# Side-chain changes in an antibody Fv designed against a Bacteroides bL12 domain protein

The target is a Bacteroides protein containing a large ribosomal subunit protein bL12 C-terminal domain, and the binder is an antibody Fv.

Target sequence: MFSSCSNEENVIDSDENSVEFIDQSKQFDNEDRSTYNIILVGLQNPDYKTRVMLEIKKLFMYDLKTAKYLVEQAPSFLGKTTTEASSWYVSRLVDAGAKVRLE

Starting Fv: VH: EVQLVESGGGLVQPGGSLRLSCAASGFELRYDFIHWVRQAPGKGLEWVGWIVEPIKKTNYADSVKGRFTISADTSKNTAYLQMNSLRAEDTAVYYCARELGYSLDSSDDDSGLQYWGQGTLVTVSS VL: DIQMTQSPSSLSASVGDRVTITCRASQDISIELAWYQQKPGKAPKLLIYSASRLESGVPSRFSGSGSGTDFTLTISSLQPEDFATYYCQQGYDSVYTFGQGTKVEIK

Predicted structure:
Amino acid sequence: MFSSCSNEENVIDSDENSVEFIDQSKQFDNEDRSTYNIILVGLQNPDYKTRVMLEIKKLFMYDLKTAKYLVEQAPSFLGKTTTEASSWYVSRLVDAGAKVRLE
Amino acid sequence: EVQLVESGGGLVQPGGSLRLSCAASGFELRYDFIHWVRQAPGKGLEWVGWIVEPIKKTNYADSVKGRFTISADTSKNTAYLQMNSLRAEDTAVYYCARELGYSLDSSDDDSGLQYWGQGTLVTVSS
Amino acid sequence: DIQMTQSPSSLSASVGDRVTITCRASQDISIELAWYQQKPGKAPKLLIYSASRLESGVPSRFSGSGSGTDFTLTISSLQPEDFATYYCQQGYDSVYTFGQGTKVEIK
Repeated sequence: MFSSCSNEENVIDSDENSVEFIDQSKQFDNEDRSTYNIILVGLQNPDYKTRVMLEIKKLFMYDLKTAKYLVEQAPSFLGKTTTEASSWYVSRLVDAGAKVRLE
Repeated sequence: EVQLVESGGGLVQPGGSLRLSCAASGFELRYDFIHWVRQAPGKGLEWVGWIVEPIKKTNYADSVKGRFTISADTSKNTAYLQMNSLRAEDTAVYYCARELGYSLDSSDDDSGLQYWGQGTLVTVSS
Repeated sequence: DIQMTQSPSSLSASVGDRVTITCRASQDISIELAWYQQKPGKAPKLLIYSASRLESGVPSRFSGSGSGTDFTLTISSLQPEDFATYYCQQGYDSVYTFGQGTKVEIK
């Protein structure tokens, strides 16, 4: 498996293509058109650092060195998610002890 | 009560196909990593693969990659293992297992394979 | 793949003995190691997760230790119901790996 939310498409194309695609009263499926950046804001408590690092590694398929860097450099970008998957990611990260934001 | 029940095992010829089911009850399958683990007669445990349905991710052991596919139907609370191009070395009892994540608000904080089914036997023989 | 090597492959012990089983990972897996017990004809049962944390309902005579590459399962005073096969399992990477197992038999 490749890292950083491989489920969210292999390529992030121009946002202009996505906007152009939407005009003119087109029917669309909001779940597939909305994406969020998952931002690690920090830890709920410093004691949760290892749990959060391991959860980030697991959920986003990073190596441990990368997960450690992302925790230590918070606020940091973890990956992208669709609207329908976002609550699942947030729940897992918060349960491990993270503070997260969707953008 | 949490339960996992495997079914669909049986005798199949080399090169054949078989689909196993893992029916979950007492929890919603969509919230967890669901694993398949196999055990050849008289041998140790071998991980086969996992699925996380809400994010549409799977992964597989090299020994089965390209031949086996894990899927789930959350409306039936059931995971599946589709096995193709079966070989004699695929003969095993196949288990499904549930992996939980960490939780700050629960004493059930754990990341191991906490719940296992009873297993279903697949025999690949001429 | 991360290789997991258990020692010994089997051992004989008496009730009341202290039993030690080791597991070595081919690379640093932090604390991402679990121990399972399996009795004949049954599914495995989780004993220890995160290297040292005891699963709910598991007797306190079981303990786990280690981090990095070297891990140990200890049974402080072996009981009749503890004669089984024990497996370690790494959960560190996206490809999970079990040790080959350690059979604990009555002497």

The site is mostly helical, with Met61 contributed by a loop. In the starting design, VH Phe33 lies against the target's Lys58, Leu59, Trp88 and Arg92, while CDR-H2 gathers around Trp88 and Tyr89. CDR-H3 reaches Arg51, Lys58, Asp95 and Ala96, and VL covers Leu54, Lys57, Met61 and Leu64.

All structures and shifts in binding described here come from computation, not experiment. Numbering is sequential along each chain; binder residues are marked VH or VL, and unmarked residues belong to the target. Each mutant is made from the current lead, initially the starting design, and compared with it.

## VH D109Y

Consider VH D109Y, which is predicted to improve binding. The original aspartate in CDR-H3 has no lasting contact with the target, and the tyrosine only grazes Arg51. Elsewhere, VL Glu32 forms a salt bridge with Lys57, and VL Ser94 loses its packing on Met61. The tyrosine's own contact explains little, so the benefit may be indirect. This mutant becomes the current lead.

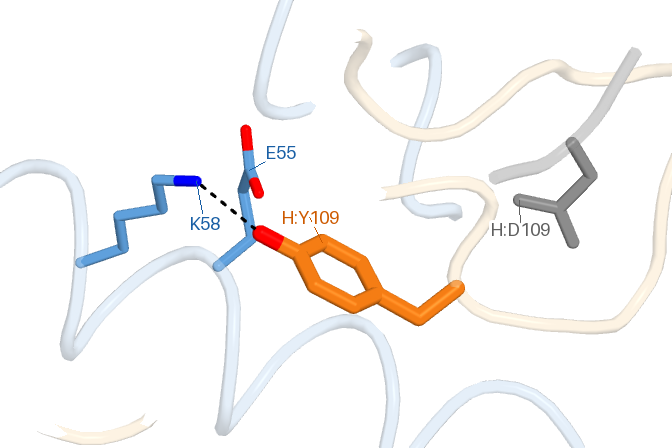
VH D109Y beside the target's Glu55 and Lys58, with the old binder laid onto the new pose, the old side chain in gray, the new one in orange and target residues in blue. Only one of the repeated predictions is pictured each time, with dashes for its possible hydrogen bonds; the text goes by what most predictions agree on, which may be fewer bonds.

## VH D32Y/G101P/Y102F

Owing to VH D32Y/G101P/Y102F, the modelled complex weakens greatly. VH Asp32 and VH Gly101 both brush Arg92, whereas their replacements make no steady contact. VH Phe102 keeps the tyrosine's packing on Arg51 and Ala96 but exchanges Glu55 for Asp95. The pose shifts, and VH Tyr31 loses its backbone hydrogen bond to Trp88. A rigid proline in place of glycine could reshape CDR-H3, although no single change can be blamed. The current lead stands.

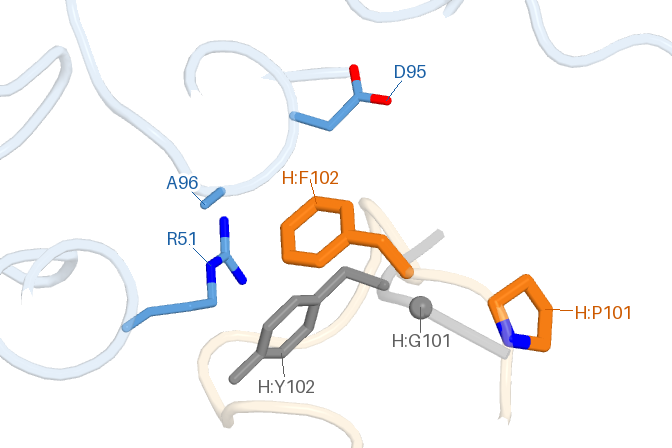
VH Y102F and VH G101P with the target's Arg51, Asp95 and Ala96, the old binder superimposed on the new pose.

## VH F33Y

Per the calculations, VH F33Y appears to compromise binding severely. In the current lead, this CDR-H1 phenylalanine rests against Lys58, Trp88 and Arg92; with tyrosine, the complex cannot be placed reliably. The only chemical difference is a hydroxyl group, which may be hard to accommodate among these side chains in this particular design. The change is set aside.

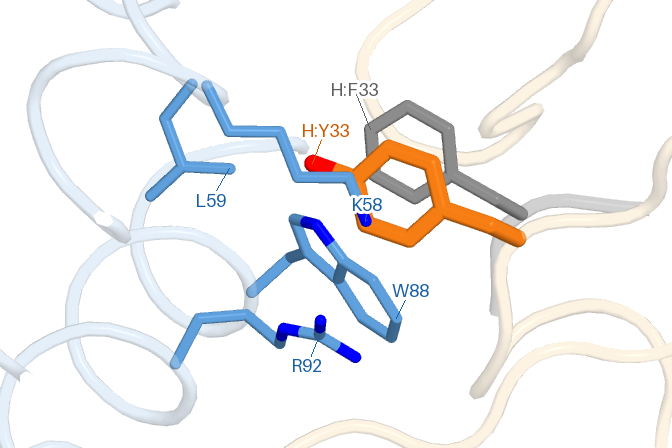
VH F33Y among the target's Lys58, Leu59, Trp88 and Arg92.

## VH F33Y with VL S94F

Under the VH F33Y and VL S94F variant, interaction with the target is expected to be strongly disfavoured. Here a pose is obtained, in which VH Tyr33 retains Lys58 and Trp88 but gives up Arg92. VL Phe94 spreads over Lys57, Lys58 and Met61, where the serine merely skims Met61. The added packing does not make up for the tyrosine, and neither change is kept.

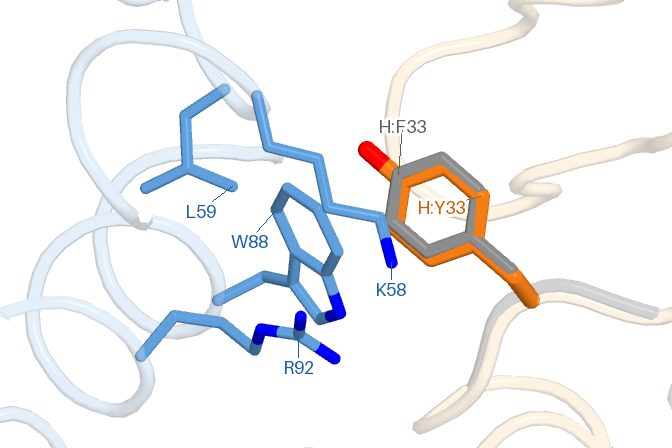
VH F33Y with the target's Lys58, Leu59, Trp88 and Arg92, the old binder overlaid on the new pose.

## VH Y31N/V52L

Placing VH Y31N/V52L within the binding region sharply disfavours predicted binding, and no dependable pose emerges. Both original residues engage Trp88, VH Tyr31 through a backbone hydrogen bond and VH Val52 through packing. Losing an aromatic ring or lengthening the aliphatic side chain could spoil the fit around the tryptophan, but the effects cannot be separated. The current lead is unchanged.

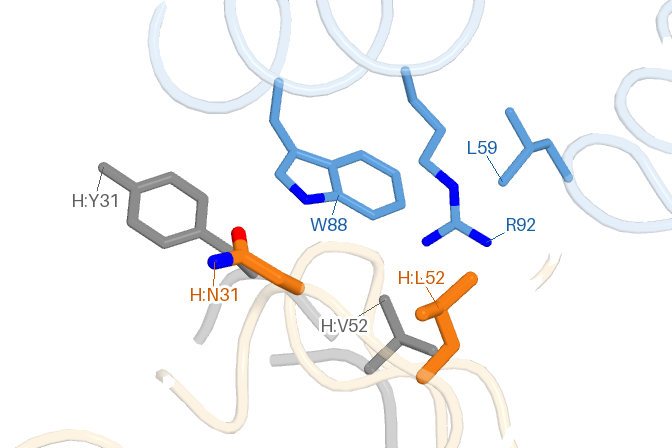
VH Y31N and VH V52L near the target's Leu59, Trp88 and Arg92.

## VH P54A/E99D

Consider VH P54A/E99D, which is computed to worsen binding greatly. In the current lead, VH Pro54 sits against Trp88 and VH Glu99 forms a salt bridge with Lys58; the mutant has no trustworthy pose. Both replacements are smaller. Alanine offers less nonpolar surface, and aspartate, despite keeping the charge, may fall short of the lysine. The pair is discarded.

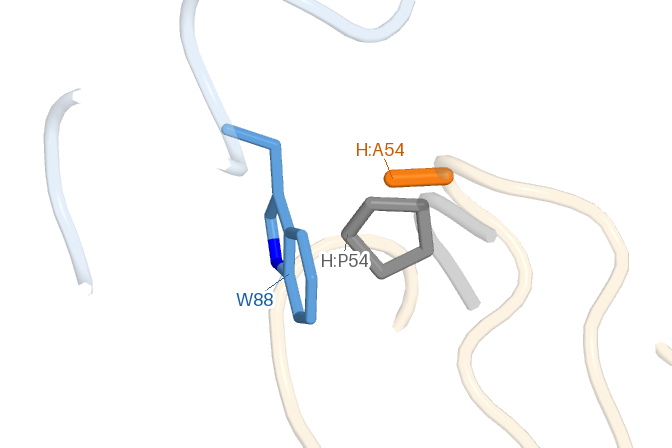
VH P54A next to the target's Trp88.

## VH P54I/Y102L with VL Y92F

Owing to VH P54I/Y102L and VL Y92F, the predicted complex strengthens. VH Ile54 extends the proline's contact with Trp88 to Glu84 and Ala85, as suits a branched nonpolar side chain lying against a helix. VH Leu102 holds Glu55 and Ala96 but releases Arg51. VL Phe92 adds Leu54 to its packing on Lys57 and Leu64, and preserves the backbone hydrogen bond to Lys57, which needs no tyrosine hydroxyl.

Beyond these positions, VH Arg30 gains a salt bridge with Glu84, VH Tyr31 settles against Trp88 and VH Tyr109 hydrogen-bonds to Glu55, while VH Phe33 leaves Arg92. The broader coverage plausibly explains the gain, which belongs to the changes jointly. All three enter the current lead.

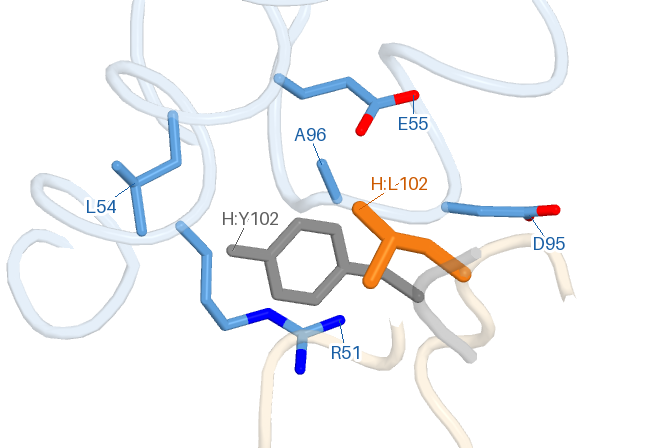
VH Y102L with the target's Arg51, Leu54, Glu55, Asp95 and Ala96.

## VH I55F/S103N

Per the modelling, VH I55F/S103N appears to compromise binding heavily, leaving no credible pose. VH Ile55 in the current lead contacts both Trp88 and Tyr89, whereas VH Ser103 only just reaches Arg51. A phenyl ring may be too bulky beside those aromatic residues, though the asparagine could also disturb CDR-H3. Neither is carried forward.

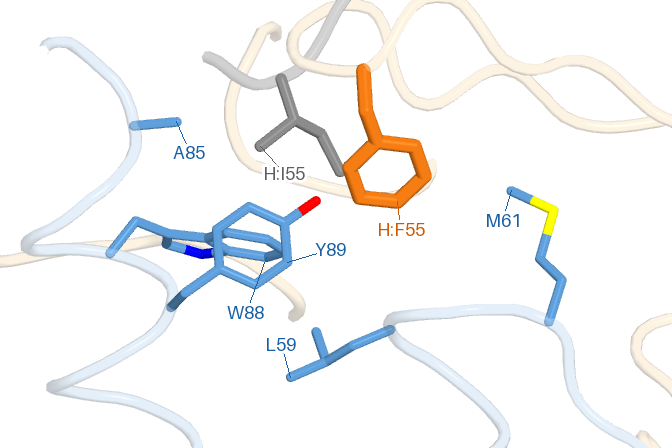
VH I55F with the target's Leu59, Met61, Ala85, Trp88 and Tyr89.

## VH W50F/D108S with VL E32D

Under the VH W50F/D108S and VL E32D variant, interaction with the target is predicted to be essentially unaffected. The smaller VH Phe50 no longer reaches Met61, and VH Ser108 grazes Arg51 where the aspartate makes a backbone hydrogen bond. VL Asp32 loses both the packing on Leu54 and the salt bridge with Lys57. VH Tyr109 also loses its hydrogen bond to Glu55, while VH Phe33 regains Arg92. The contacts do not explain why so many losses cost so little. The current lead is retained.

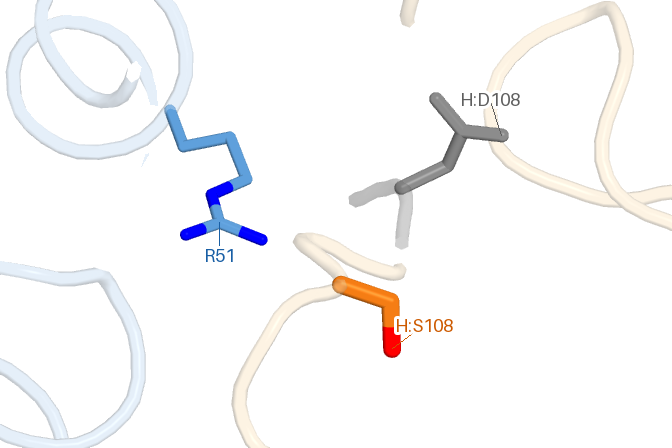
VH D108S beside the target's Arg51.

## VH S107T/Y109H

Introducing VH S107T/Y109H into the binding region favours binding in the model. VH Ser107 lies at the fringe of Arg51, whereas the threonine, with its extra methyl group, packs against Tyr48. VH His109 keeps the tyrosine's contacts with Leu54 and Glu55, adds Arg51, and hydrogen-bonds to the backbone of Glu55 as well as its side chain. A compact ring able to donate and accept hydrogen bonds seems suited to this partly charged surface, although the threonine may share the credit. VH Phe33 also picks up Leu59, and VL Tyr96 hydrogen-bonds to Lys58. This mutant becomes the current lead.

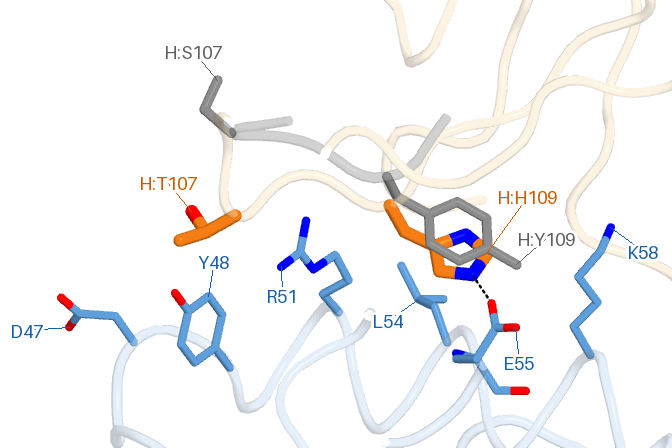
VH Y109H and VH S107T with the target's Asp47, Tyr48, Arg51, Leu54, Glu55 and Lys58.

## VH S103D/D105G/H109Y

Consider VH S103D/D105G/H109Y, which is expected to worsen binding. VH Ser103 now makes a backbone hydrogen bond to Arg51, but the aspartate finds no stable contact, despite its complementary charge. Neither residue at VH position 105 engages the target. VH Tyr109 still covers Leu54 and Glu55, yet lacks the histidine's hydrogen bonding and its contact with Arg51. VH Phe33 loses Leu59, and VL Tyr96 loses Lys58. A looser hold by CDR-H3 is a likely cause, and the current lead stays.

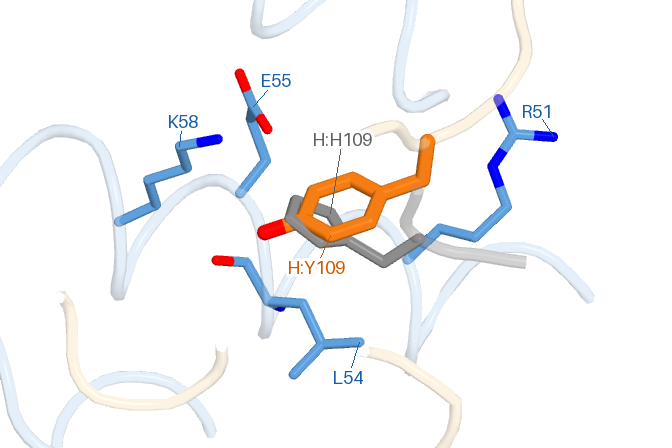
VH H109Y with the target's Arg51, Leu54, Glu55 and Lys58.

## VH L102P

With VH L102P, the modelled complex stays about as stable as before. The leucine lies against Asp95 and Ala96; the proline keeps these and adds Glu55 and Arg92, while VH Phe33 slips off Leu59. The position evidently tolerates either nonpolar residue, and the extra contacts bring no clear advantage. Leucine is kept.

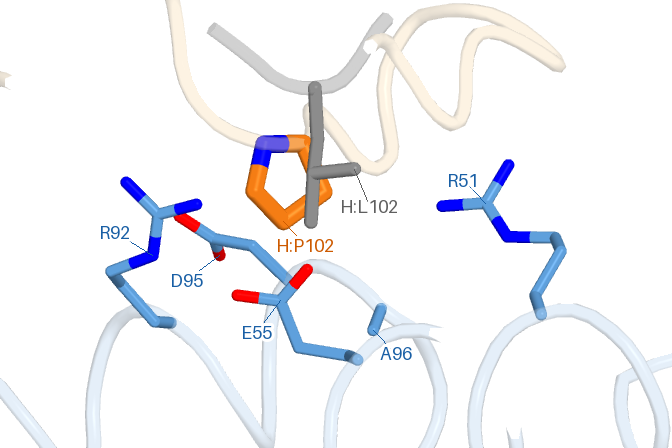
VH L102P with the target's Arg51, Glu55, Arg92, Asp95 and Ala96.

## VH F33Y/L104F

Per the prediction, VH F33Y/L104F appears to be neutral. VH Tyr33 holds Lys58 and Trp88 and trades Leu59 for Arg92. VH Phe104 contacts Asp95 just as the leucine does, and VL Tyr96 loses its hydrogen bond to Lys58. The earlier penalty for tyrosine at VH position 33 therefore seems to depend on context, softened either by the changes adopted since or by VH L104F. The current lead is not replaced.

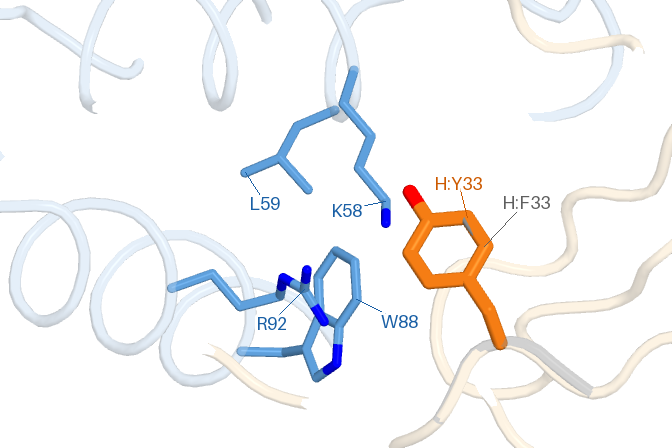
VH F33Y with the target's Lys58, Leu59, Trp88 and Arg92, the old binder laid onto the new pose.

## VH S103D/H109Y

Under the VH S103D/H109Y variant, interaction with the target is computed to be strongly disfavoured. VH Asp103 again forfeits the serine's backbone hydrogen bond to Arg51. VH Tyr109 lies against Leu54, Glu55 and Lys58, without the histidine's hydrogen bonding or its reach to Arg51. VL Glu32 gains a salt bridge with Lys57, and VH Phe33 loses Leu59. The setback is larger than when VH D105G accompanies the same pair, perhaps because glycine relieves strain or crowded negative charge in the loop, though the contacts do not settle this. The mutant is not adopted.

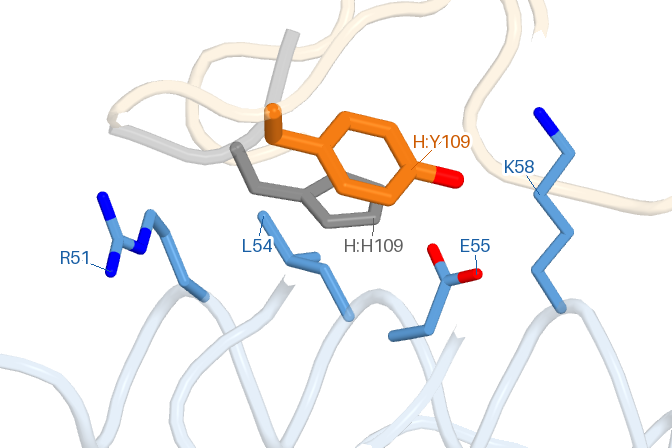
VH H109Y beside the target's Arg51, Leu54, Glu55 and Lys58.

## VH I55A/D108K/H109Y

Making VH I55A/D108K/H109Y within the binding region disfavours predicted binding. VH Ala55 keeps Tyr89 but loses Trp88, and VH Lys108, like the aspartate, makes only glancing contact with Arg51. VH Tyr109 retains Leu54 alone. The pose shifts, with VH Thr107 leaving Tyr48 and VH Lys57 gaining a hydrogen bond to the backbone of Leu59. Reduced contact with Trp88 and Glu55 may both contribute, and the current lead remains.

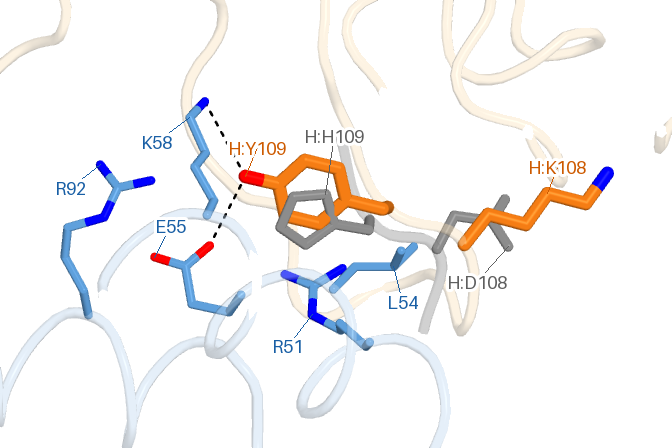
VH H109Y and VH D108K with the target's Arg51, Leu54, Glu55, Lys58 and Arg92.

## The final design and what the target wants

The best design overall arises from the VH S107T/Y109H mutant and differs from the start by VH P54I/Y102L/S107T/D109H and VL Y92F. It is predicted to bind far better than the starting Fv, with a confidently modelled interface.

Final Fv: VH: EVQLVESGGGLVQPGGSLRLSCAASGFELRYDFIHWVRQAPGKGLEWVGWIVEIIKKTNYADSVKGRFTISADTSKNTAYLQMNSLRAEDTAVYYCARELGLSLDSTDHDSGLQYWGQGTLVTVSS VL: DIQMTQSPSSLSASVGDRVTITCRASQDISIELAWYQQKPGKAPKLLIYSASRLESGVPSRFSGSGSGTDFTLTISSLQPEDFATYYCQQGFDSVYTFGQGTKVEIK

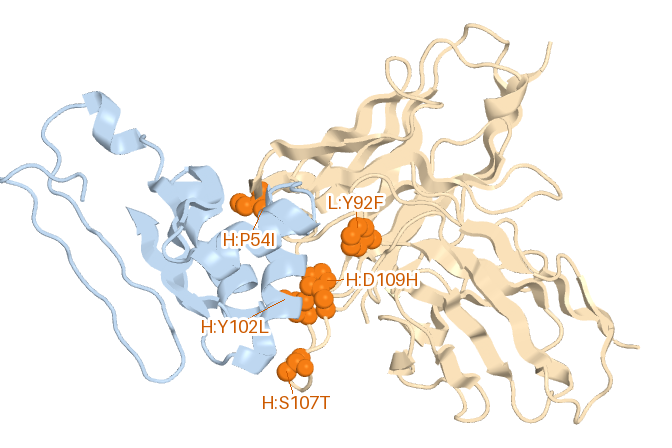
The whole final complex, with the target in pale blue, the binder in pale orange and the side chains that differ from the start as orange spheres.

The predictions favour a close nonpolar fit around Trp88, supplied by VH Tyr31, VH Phe33, VH Val52, VH Ile54 and VH Ile55. Charge pairing complements it, with VH Arg30 meeting Glu84 and VH Glu99 meeting Lys58. In CDR-H3, they favour VH His109 for hydrogen bonding to Glu55, VH Ser103 beside Arg51 and VH Thr107 against Tyr48, with leucine or proline at VH position 102 facing Asp95 and Ala96. VL Phe92 provides an aromatic surface for Leu54, Lys57 and Leu64.

The predictions argue against shrinking the residues that face Trp88, enlarging VH Val52 or VH Ile55, shortening VH Glu99, placing aspartate at VH position 103 and returning VH His109 to tyrosine, although each of these is tested only alongside other changes. Phenylalanine is the safer choice at VH position 33, where tyrosine is at best neutral.